# Editing a minibinder against a bacterial four helix bundle protein

An exposed valine sits in the middle of the binding site on this target, a bacterial four helix bundle protein. It belongs to a hydrophobic strip with acidic residues on one side and lysines on the other. All structures and binding changes described here are computational predictions, not measurements.

Target sequence: MRDEVDKDEGGGVRDESEKDPSFPVSIPAEGKPRQDLRNRLKVYALRVLKLYDALPKRGAVHIITHQLARSGTSPLAHYREACRAKSNADFISKIEGGLQELDESDGWLELLVDGKYVPAKKLESLRAETNELISIFVTMVVNTKKRGKR

Starting binder, 91 residues: MSYREIALRAAERALELLEAARDGEITEEEFDREQERLARRGLREMGVPEESVEELARRVKEEVREEAGPGSPAQIVAAFYIALLRALRRQ

This is the structural model for those sequences.
């Protein structure tokens, strides 16, 4: 499916019509940075699932971790859809969907700490990674919008 | 406009402000004041009660400094986005 030779710098029309489905989407060809982020989101999803498996399967903590399991595994799917986006607007929409899930995951992780279900130190690395993934998604949205204004 | 859309727009504006500071168009002190003003505007647009806006805007600025510090423009802008949504969530 993915070919790193499919990208063509001169293939698209750069007019103001961002809704034209014939425009090539400015998504880089499959390469190390795109594959690295896809893999990073997969590792993140697996870390979330590992946390889910490690915590009690009853009471309020289970309700929280069940929600986190859904929200923390969804950004990978949103990113995969963004990589197949047909326009910059479509790309931004898909990345914003992933941002919603990462924002929600940040909230569930905070609740696990504030509710004293998990010591803050044990979640420090996962919370830091959540923030870094949010940073990456925000950067993609902001930069894509900035390019569209030109 | 959703809260996320407001925070992303504020992040775009923060990038513009950061670029102006790096181009020498404003001083570091002016950047600091404008960043806090931008946070207040975003919080008001999100519906934060006026009596809470000043304190929450200061907390947003402090969190950005703590999380991004002397970081890249992208890191500062993202930290601003995160801090705004956290301020709303914790209200």
């Amino acid at each position: 499916m993915r070919d790193e030779v499919d990208k063509d710098e001169g293939g698209g029309v750069r007019d103001e019509s961002e809704k034209d489905p014939s425009f090539p989407v400015s998504i880089p060809a499959e390469g190390k940075p795109r594959q690295d982020l896809r893999n990073r989101l997969k590792v993140y999803a697996l870390r979330v699932l590992k946390l889910y498996d490690a915590l009690p399967k009853r009471g309020a903590v289970h309700i929280i971790t069940h929600q986190l399991a859904r929200s923390g595994t969804s950004p990978l799917a949103h990113y995969r859809e963004a990589c197949r986006a047909k326009s910059n607007a479509d790309f931004i929409s898909k990345i914003e969907g992933g941002l919603q899930e990462l924002d929600e995951s940040d909230g569930w992780l905070e609740l696990l700490v504030d509710g004293k279900y998990v010591p803050a130190k044990k979640l420090e690395s996962l919370r830091a990674e959540t923030n870094e993934l949010i940073s990456i998604f925000v950067t993609m949205v902001v930069n894509t919008k900035k390019r569209g204004k030109r | 406009m959703s809260y996320r859309e407001i925070a992303l727009r504020a992040a775009e504006r923060a990038l513009e402000l950061l670029e102006a500071a790096r181009d020498g168009e404003i001083t570091e002190e002016e950047f600091d004041r404008e960043q806090e003003r931008l946070a207040r505007r975003g919080l008001r647009e999100m519906g934060v009660p006026e009596e809470s806006v000043e304190e929450l805007a200061r907390r947003v600025k402090e969190e950005v400094r703590e999380e991004a510090g002397p970081g890249s423009p992208a890191q500062i802008v993202a930290a601003f986005y995160i801090a705004l949504l956290r301020a709303l969530r914790r209200q």

That valine is the target's V138, and L99, I134, V141 and V142 complete the strip. The binder covers it with L8 on helix 1 and Y81 and I82 on helix 4. The binder's R4, R86, R89 and R90 face the target's acidic D103, D106 and E110, while its E12 and E19 pair with the target's K145, K146 and K149.

Each trial edits the baseline, meaning the best design so far, and is compared with it.

## Trial 1: E12->R + E19->L + L38->I + Y81->L

Predicted affinity is much lower with these edits, and the binder cannot be placed reliably. In the baseline, its E12 and E19 form salt bridges with the target's lysines, and its Y81 covers the target's L99, I134 and V138 while hydrogen bonding to D103. L38, on helix 2, has no consistent contact. Reversing one charge, removing another and shrinking the aromatic side chain could each contribute.

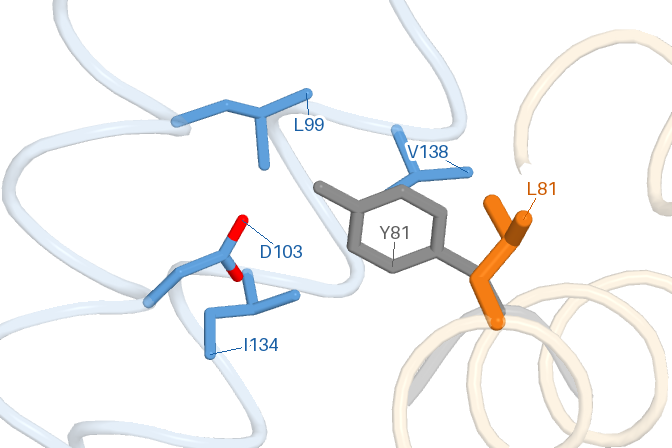
Y81->L near the target's L99, D103, I134 and V138, with the old side chain gray, the new one orange and target residues blue. Dashes in these pictures mark polar contacts in a single prediction; the text follows the consensus of the predictions, so the two can differ.

## Trial 2: L8->I + L15->Q + A78->N + Y81->D

This set is computed to be strongly unfavorable and yields no dependable binding mode. The binder's L8 and Y81 normally share the target's L99 and V138, with A78 against S135 and L15 skimming V142. Aspartate at 81 would bring a negative charge to hydrophobic surface beside the target's D103. That is a plausible cause, though the other edits are not separated from it.

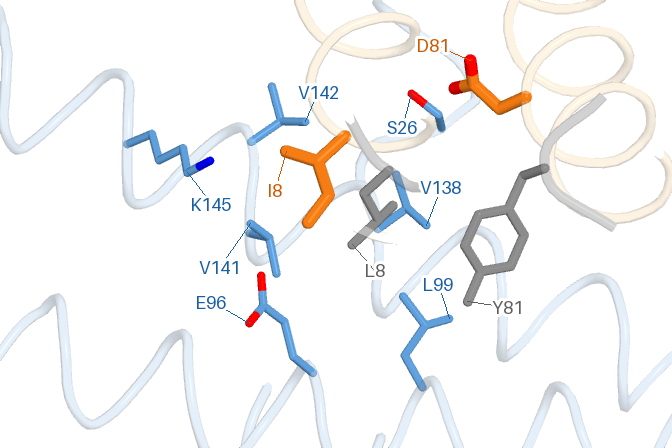
L8->I and Y81->D, with target residues including E96, L99, V138 and V141.

## Trial 3: R4->Y

Tyrosine at position 4 has a large positive predicted effect. The original arginine, near the start of helix 1, lies against the target's L99 and Q100 and forms a salt bridge with D103. Tyrosine rests on Q100 and D103 and hydrogen bonds to the latter.

The surroundings adjust as well. The binder's Y81 lets go of the target's D103, while L85 moves against it and R89 gains a salt bridge to it. The benefit may come from a ring that covers the aspartate while another arginine takes over the charge pairing. R4->Y enters the baseline.

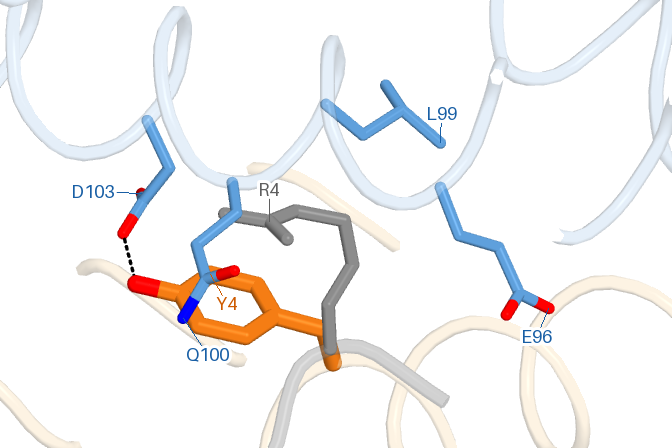
R4->Y beside the target's E96, L99, Q100 and D103.

## Trial 4: L8->M + E16->L + Y81->E + R86->F

Together these are expected to hurt badly, and the complex has no well-defined arrangement. The binder gives up the salt bridges from E16 to the target's K149 and from R86 to D106. Glutamate at 81 also puts charge where a ring covers the hydrophobic strip. With so much changed, the result says little about methionine at 8 or any other single edit.

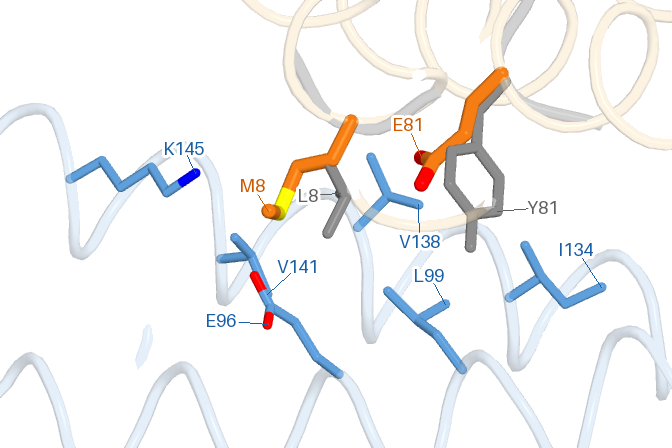
L8->M and Y81->E, laid onto the baseline pose near the target's L99, I134, V138 and V141.

## Trial 5: L15->M + P70->G + A74->E + V77->A

Predicted affinity is higher for this combination. On helix 1, methionine at 15 settles against the target's V142, which leucine only grazes. On helix 4, glutamate at 74 makes fuller contact with the target's T139 than alanine does. Position 77 stays in light contact with V138, and loop position 70 stays off the interface.

Longer side chains at 15 and 74 may fill out this end of the site, but no edit is isolated. All four join the baseline.

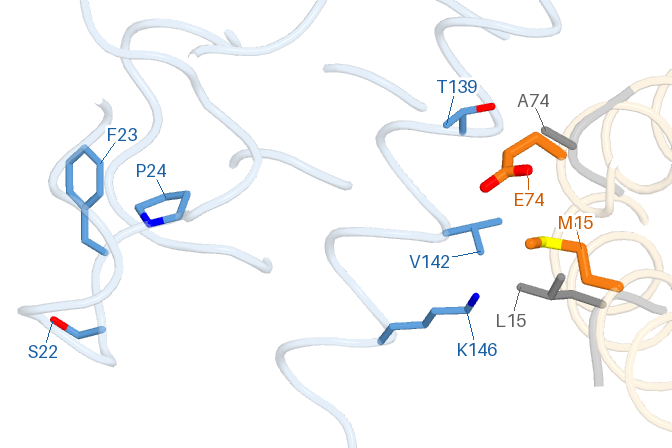
A74->E and L15->M, with target residues including T139, V142 and K146.

## Trial 6: E5->L + A11->V + A77->L + R86->A

The predicted effect is strongly negative. Alanine at 86 loses the arginine's salt bridge with the target's D106 and its hydrogen bond to N131. The pose shifts, and the binder's L8 comes away from the target's V138 and V141. The larger residues at 11 and 77 still only brush the strip. Leucine at 5 removes a like-charge pairing with the target's E96, but any benefit is outweighed.

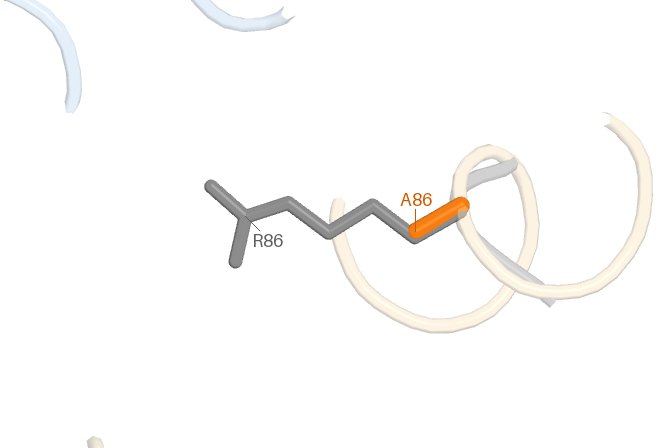
R86->A, with the old binder laid onto the new pose and no target residue close enough to draw.

## Trial 7: E5->N + A11->L + M15->I + R89->N

These edits are computed to be very unfavorable, leaving the binder's position uncertain. In the baseline, its R89 pairs with the target's D103, D106 and E110 and lies over G107. A short, neutral asparagine cannot supply that reach or charge. The changes on helix 1, including added bulk at 11 and a branched side chain at 15, may share responsibility.

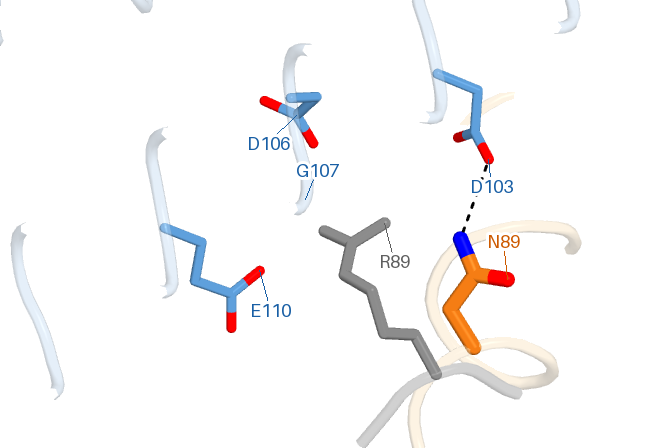
R89->N facing the target's D103, D106, G107 and E110.

## Trial 8: A11->L

On its own, leucine at 11 gives much lower predicted affinity. It makes firm contact with the target's V138, which alanine scarcely reaches, but the binder's L8 loses its hold on L99, V138 and V141. The leucine appears to act as a wedge, gaining a local contact while lifting its neighbor off the strip.

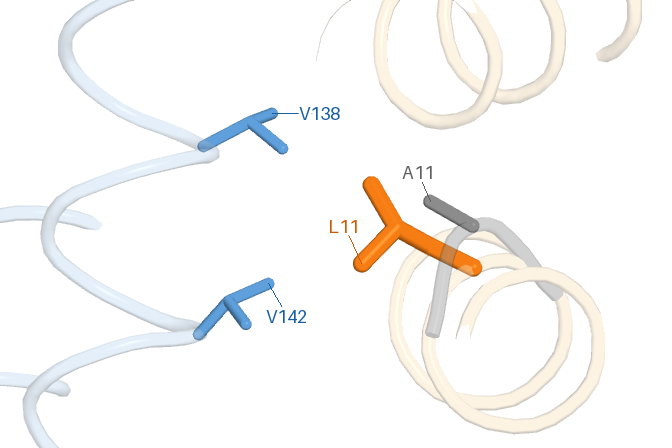
A11->L next to the target's V138 and V142.

## Trial 9: R86->Y

This edit is expected to hurt considerably. Arginine at 86 on helix 4 links the binder to the target's D106 and N131, whereas tyrosine reaches neither and only skims E110. Contacts gained elsewhere, such as the binder's A78 against the target's V138, do not compensate. A neutral ring seems a poor substitute for a charge partner here.

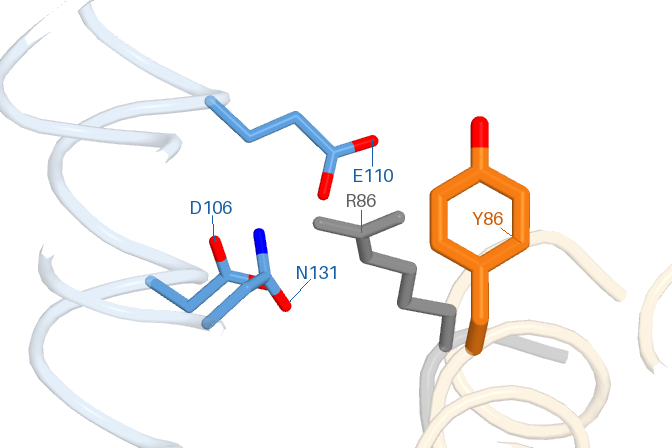
R86->Y among the target's D106, E110 and N131.

## Trial 10: Y4->R + M15->L + E74->A + A77->V

Restoring these starting residues has a large negative predicted effect. Arginine at 4 hydrogen bonds to the target's Q100 and the backbone of E96, but no longer engages D103. The binder's R89 also loses its salt bridge to D103, although Y81 returns to that residue. Positions 15 and 74 fall back to marginal contact with the target's V142 and T139. The result supports the earlier edits as a group.

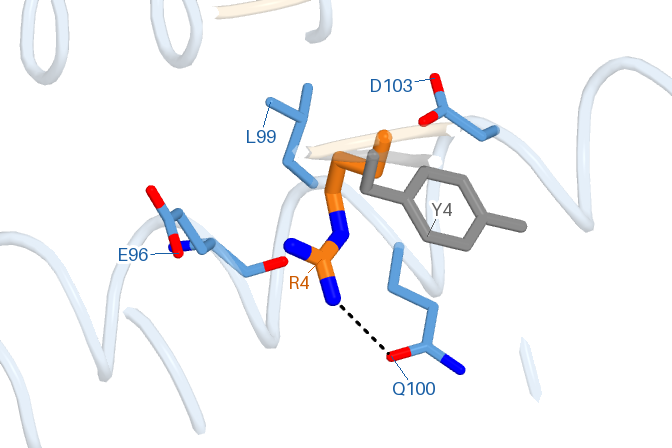
Y4->R with the target's E96, L99, Q100 and D103.

## Trial 11: E12->L

Predicted affinity is essentially unchanged by leucine at 12. Glutamate touches the target's V142 and forms a salt bridge with K145, while leucine lies against V142, K145 and K146. Lysine has a long hydrocarbon stem, so nonpolar contact may offset the lost charge pair. The baseline keeps E12.

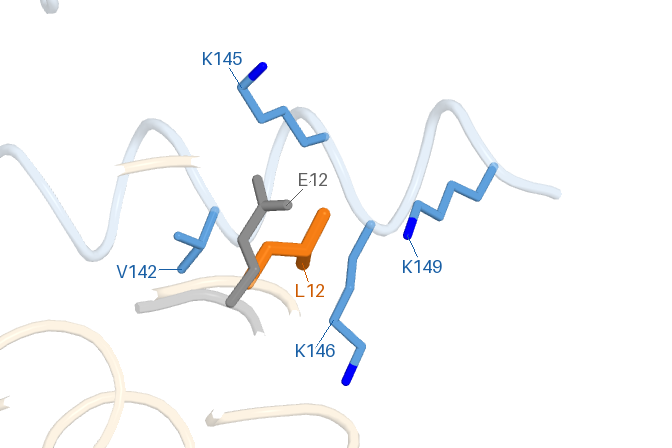
E12->L beside the target's V142, K145, K146 and K149.

## Trial 12: R86->E

Reversing the charge at 86 is computed to be highly unfavorable. The salt bridge with the target's D106 becomes a close approach of like charges, and the hydrogen bond to N131 disappears. The binder's I82 also loses contact with N131. Repulsion probably adds to the cost of removing the arginine.

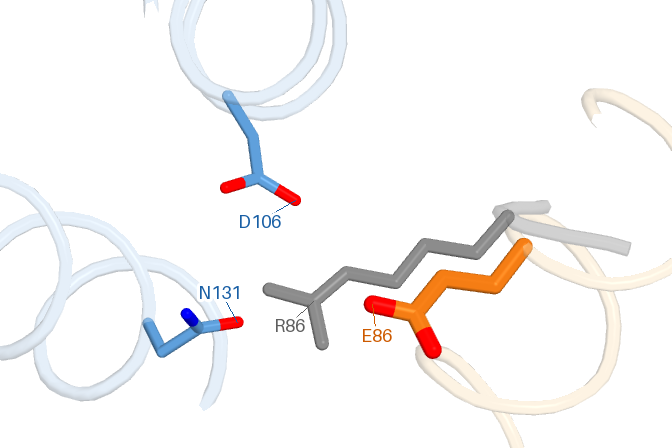
R86->E near the target's D106 and N131.

## Trial 13: R86->L

With leucine at 86, predicted affinity is lower. This side chain makes only glancing contact with the target's D106 and cannot hydrogen bond to N131. The penalty is milder than with glutamate, perhaps because nothing repels the aspartate. The contacts do not explain why it is also milder than with tyrosine. All three replacements lose the same polar links, which suggests why R86 is preferred.

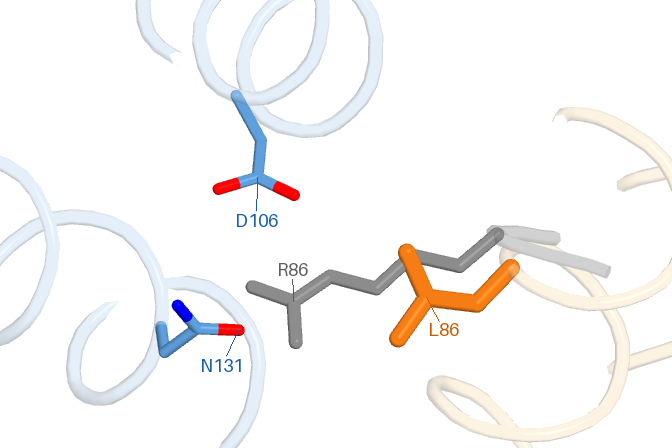
R86->L alongside the target's D106 and N131.

## Trial 14: E5->R + A78->L + R86->K + R89->K

The combination is expected to hurt severely, and no trustworthy pose emerges. The lysines preserve positive charge opposite the target's acidic patch, but lack arginine's broad hydrogen bonding group. Leucine at 78 adds bulk where alanine already meets the target's S135, and position 5 reverses its charge near E96. Any of these could matter, so lysine itself is not ruled out.

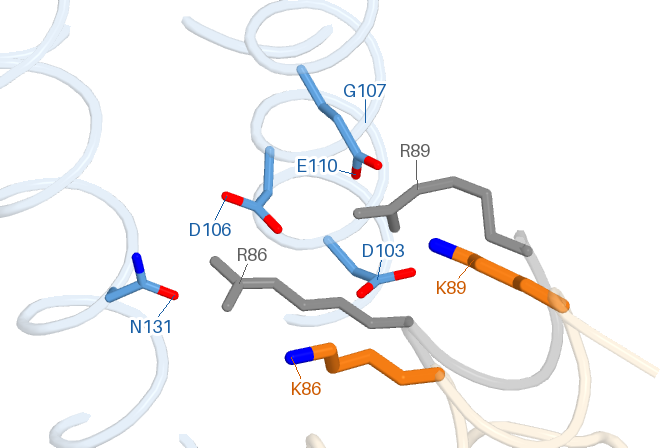
R89->K and R86->K facing the target's D103, D106, G107, E110 and N131.

## Trial 15: L8->Q + I82->M + L85->E + R89->K

Predicted affinity is far lower here, again without a reliable placement. Glutamine at 8 brings a polar group to the hydrophobic strip, and glutamate at 85 puts an acid where leucine touches the target's D103. Both look like poor matches. Their effects cannot be separated from those at 89 or at 82, where isoleucine meets the target's N131 and I134.

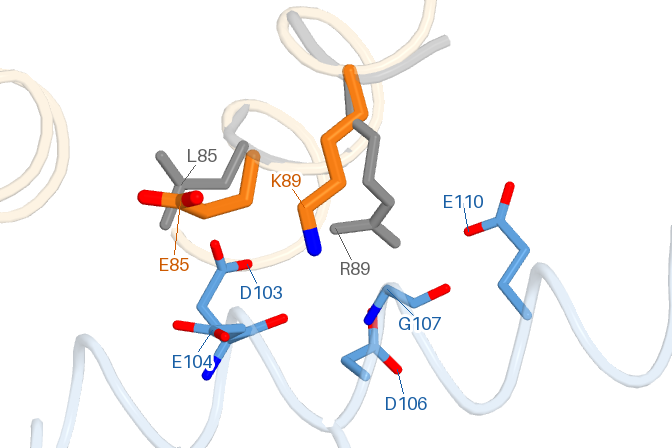
R89->K and L85->E, laid onto the baseline pose near the target's D103, E104, D106 and E110.

## Trial 16: L8->M

Methionine at 8 is expected to help. It keeps leucine's contacts with the target's V138 and V141 but gives up E96 and L99. Elsewhere, the binder's M15, A78 and R89 gain contact with the target's K146, V138 and D106, respectively, and E5 no longer crowds the target's E96.

A flexible, unbranched side chain may let the helices seat better. This also suggests that the loss in trial 4 stems from the accompanying edits. The baseline takes on L8->M.

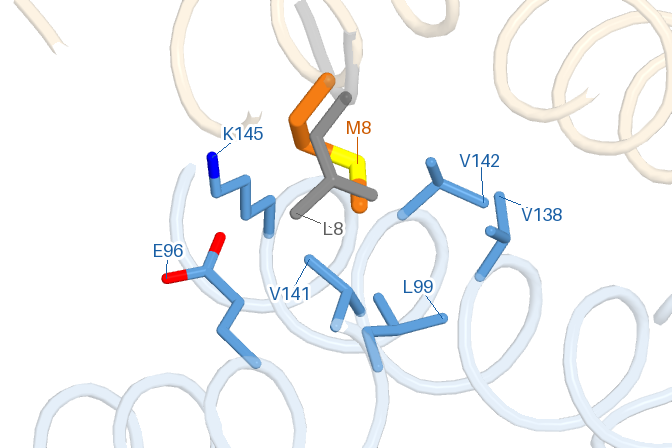
L8->M with the target's E96, L99, V138, V141, V142 and K145.

## Trial 17: E12->T + E19->D + E74->R + A78->E

The predicted effect of this set is large and negative. In the current baseline, the binder's E12 pairs with the target's K145, and both E19 and E74 pair with K146. Threonine lacks the charge, aspartate appears too short, and arginine has the opposite sign, so these salt bridges all vanish. Glutamate at 78 adds a hydrogen bond to the target's T139, but also brings charge close to V138. No single edit can be blamed.

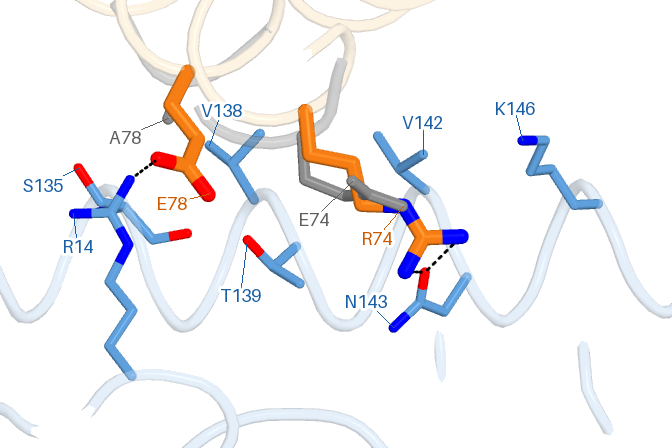
E74->R and A78->E, with target residues including S135, V138, T139 and K146.

## Trial 18: Y4->R

Returning to arginine at 4 is computed to be unfavorable. It keeps contact with the target's Q100 and forms a salt bridge with D103, but loses the tyrosine's close fit and hydrogen bond there. As in trial 3, the ring seems worth more than the extra charge, although the difference is smaller in this background. Y4 stays.

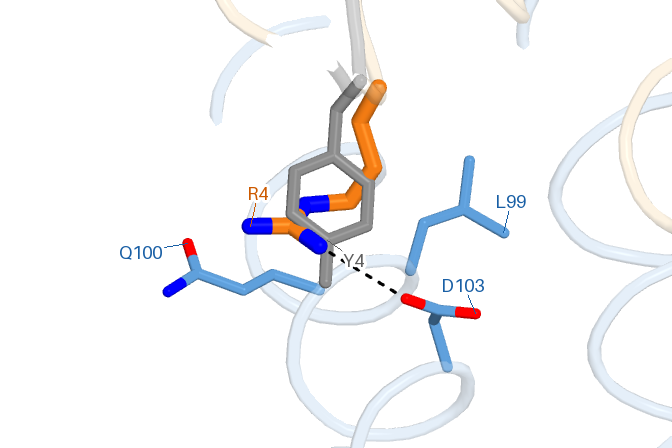
Y4->R beside the target's L99, Q100 and D103.

## The resulting design

The best design comes from trial 16 and carries R4->Y + L8->M + L15->M + P70->G + A74->E + V77->A. Its predicted affinity is much higher than that of the starting binder, and its interface is modelled with confidence.

Final sequence: MSYYEIAMRAAERAMELLEAARDGEITEEEFDREQERLARRGLREMGVPEESVEELARRVKEEVREEAGGGSPEQIAAAFYIALLRALRRQ

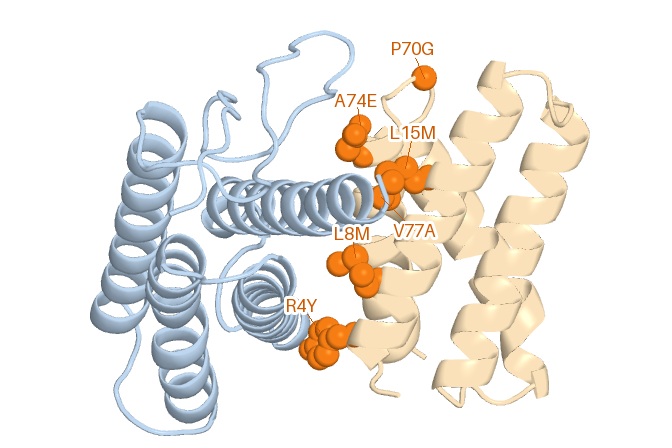
The whole final complex, with the target pale blue, the binder pale orange and side chains that differ from the start as orange spheres.

## What this target wants from a binder

At the acidic patch, the predictions favor tyrosine at binder position 4, against the target's Q100 and D103, and arginine at 86, reaching D106 and N131. The binder's R89 and R90 extend the charge pairing to the target's E110, though neither is tested alone.

Over the hydrophobic strip, they favor methionine at 8 and a small residue at 11. The binder's M15, A78, Y81, I82 and L85 complete the close-fitting surface. Every variant that replaces Y81 is predicted to bind far more weakly, but each also carries other edits.

Opposite the target's lysines, the favored design has glutamates at 12, 19 and 74. Leucine serves about equally well at 12, and the evidence for the other two comes from combined edits.

The predictions argue against bulk at 11, replacing the arginine at 86 and, less directly, putting acidic side chains on the hydrophobic strip or beside the target's aspartates.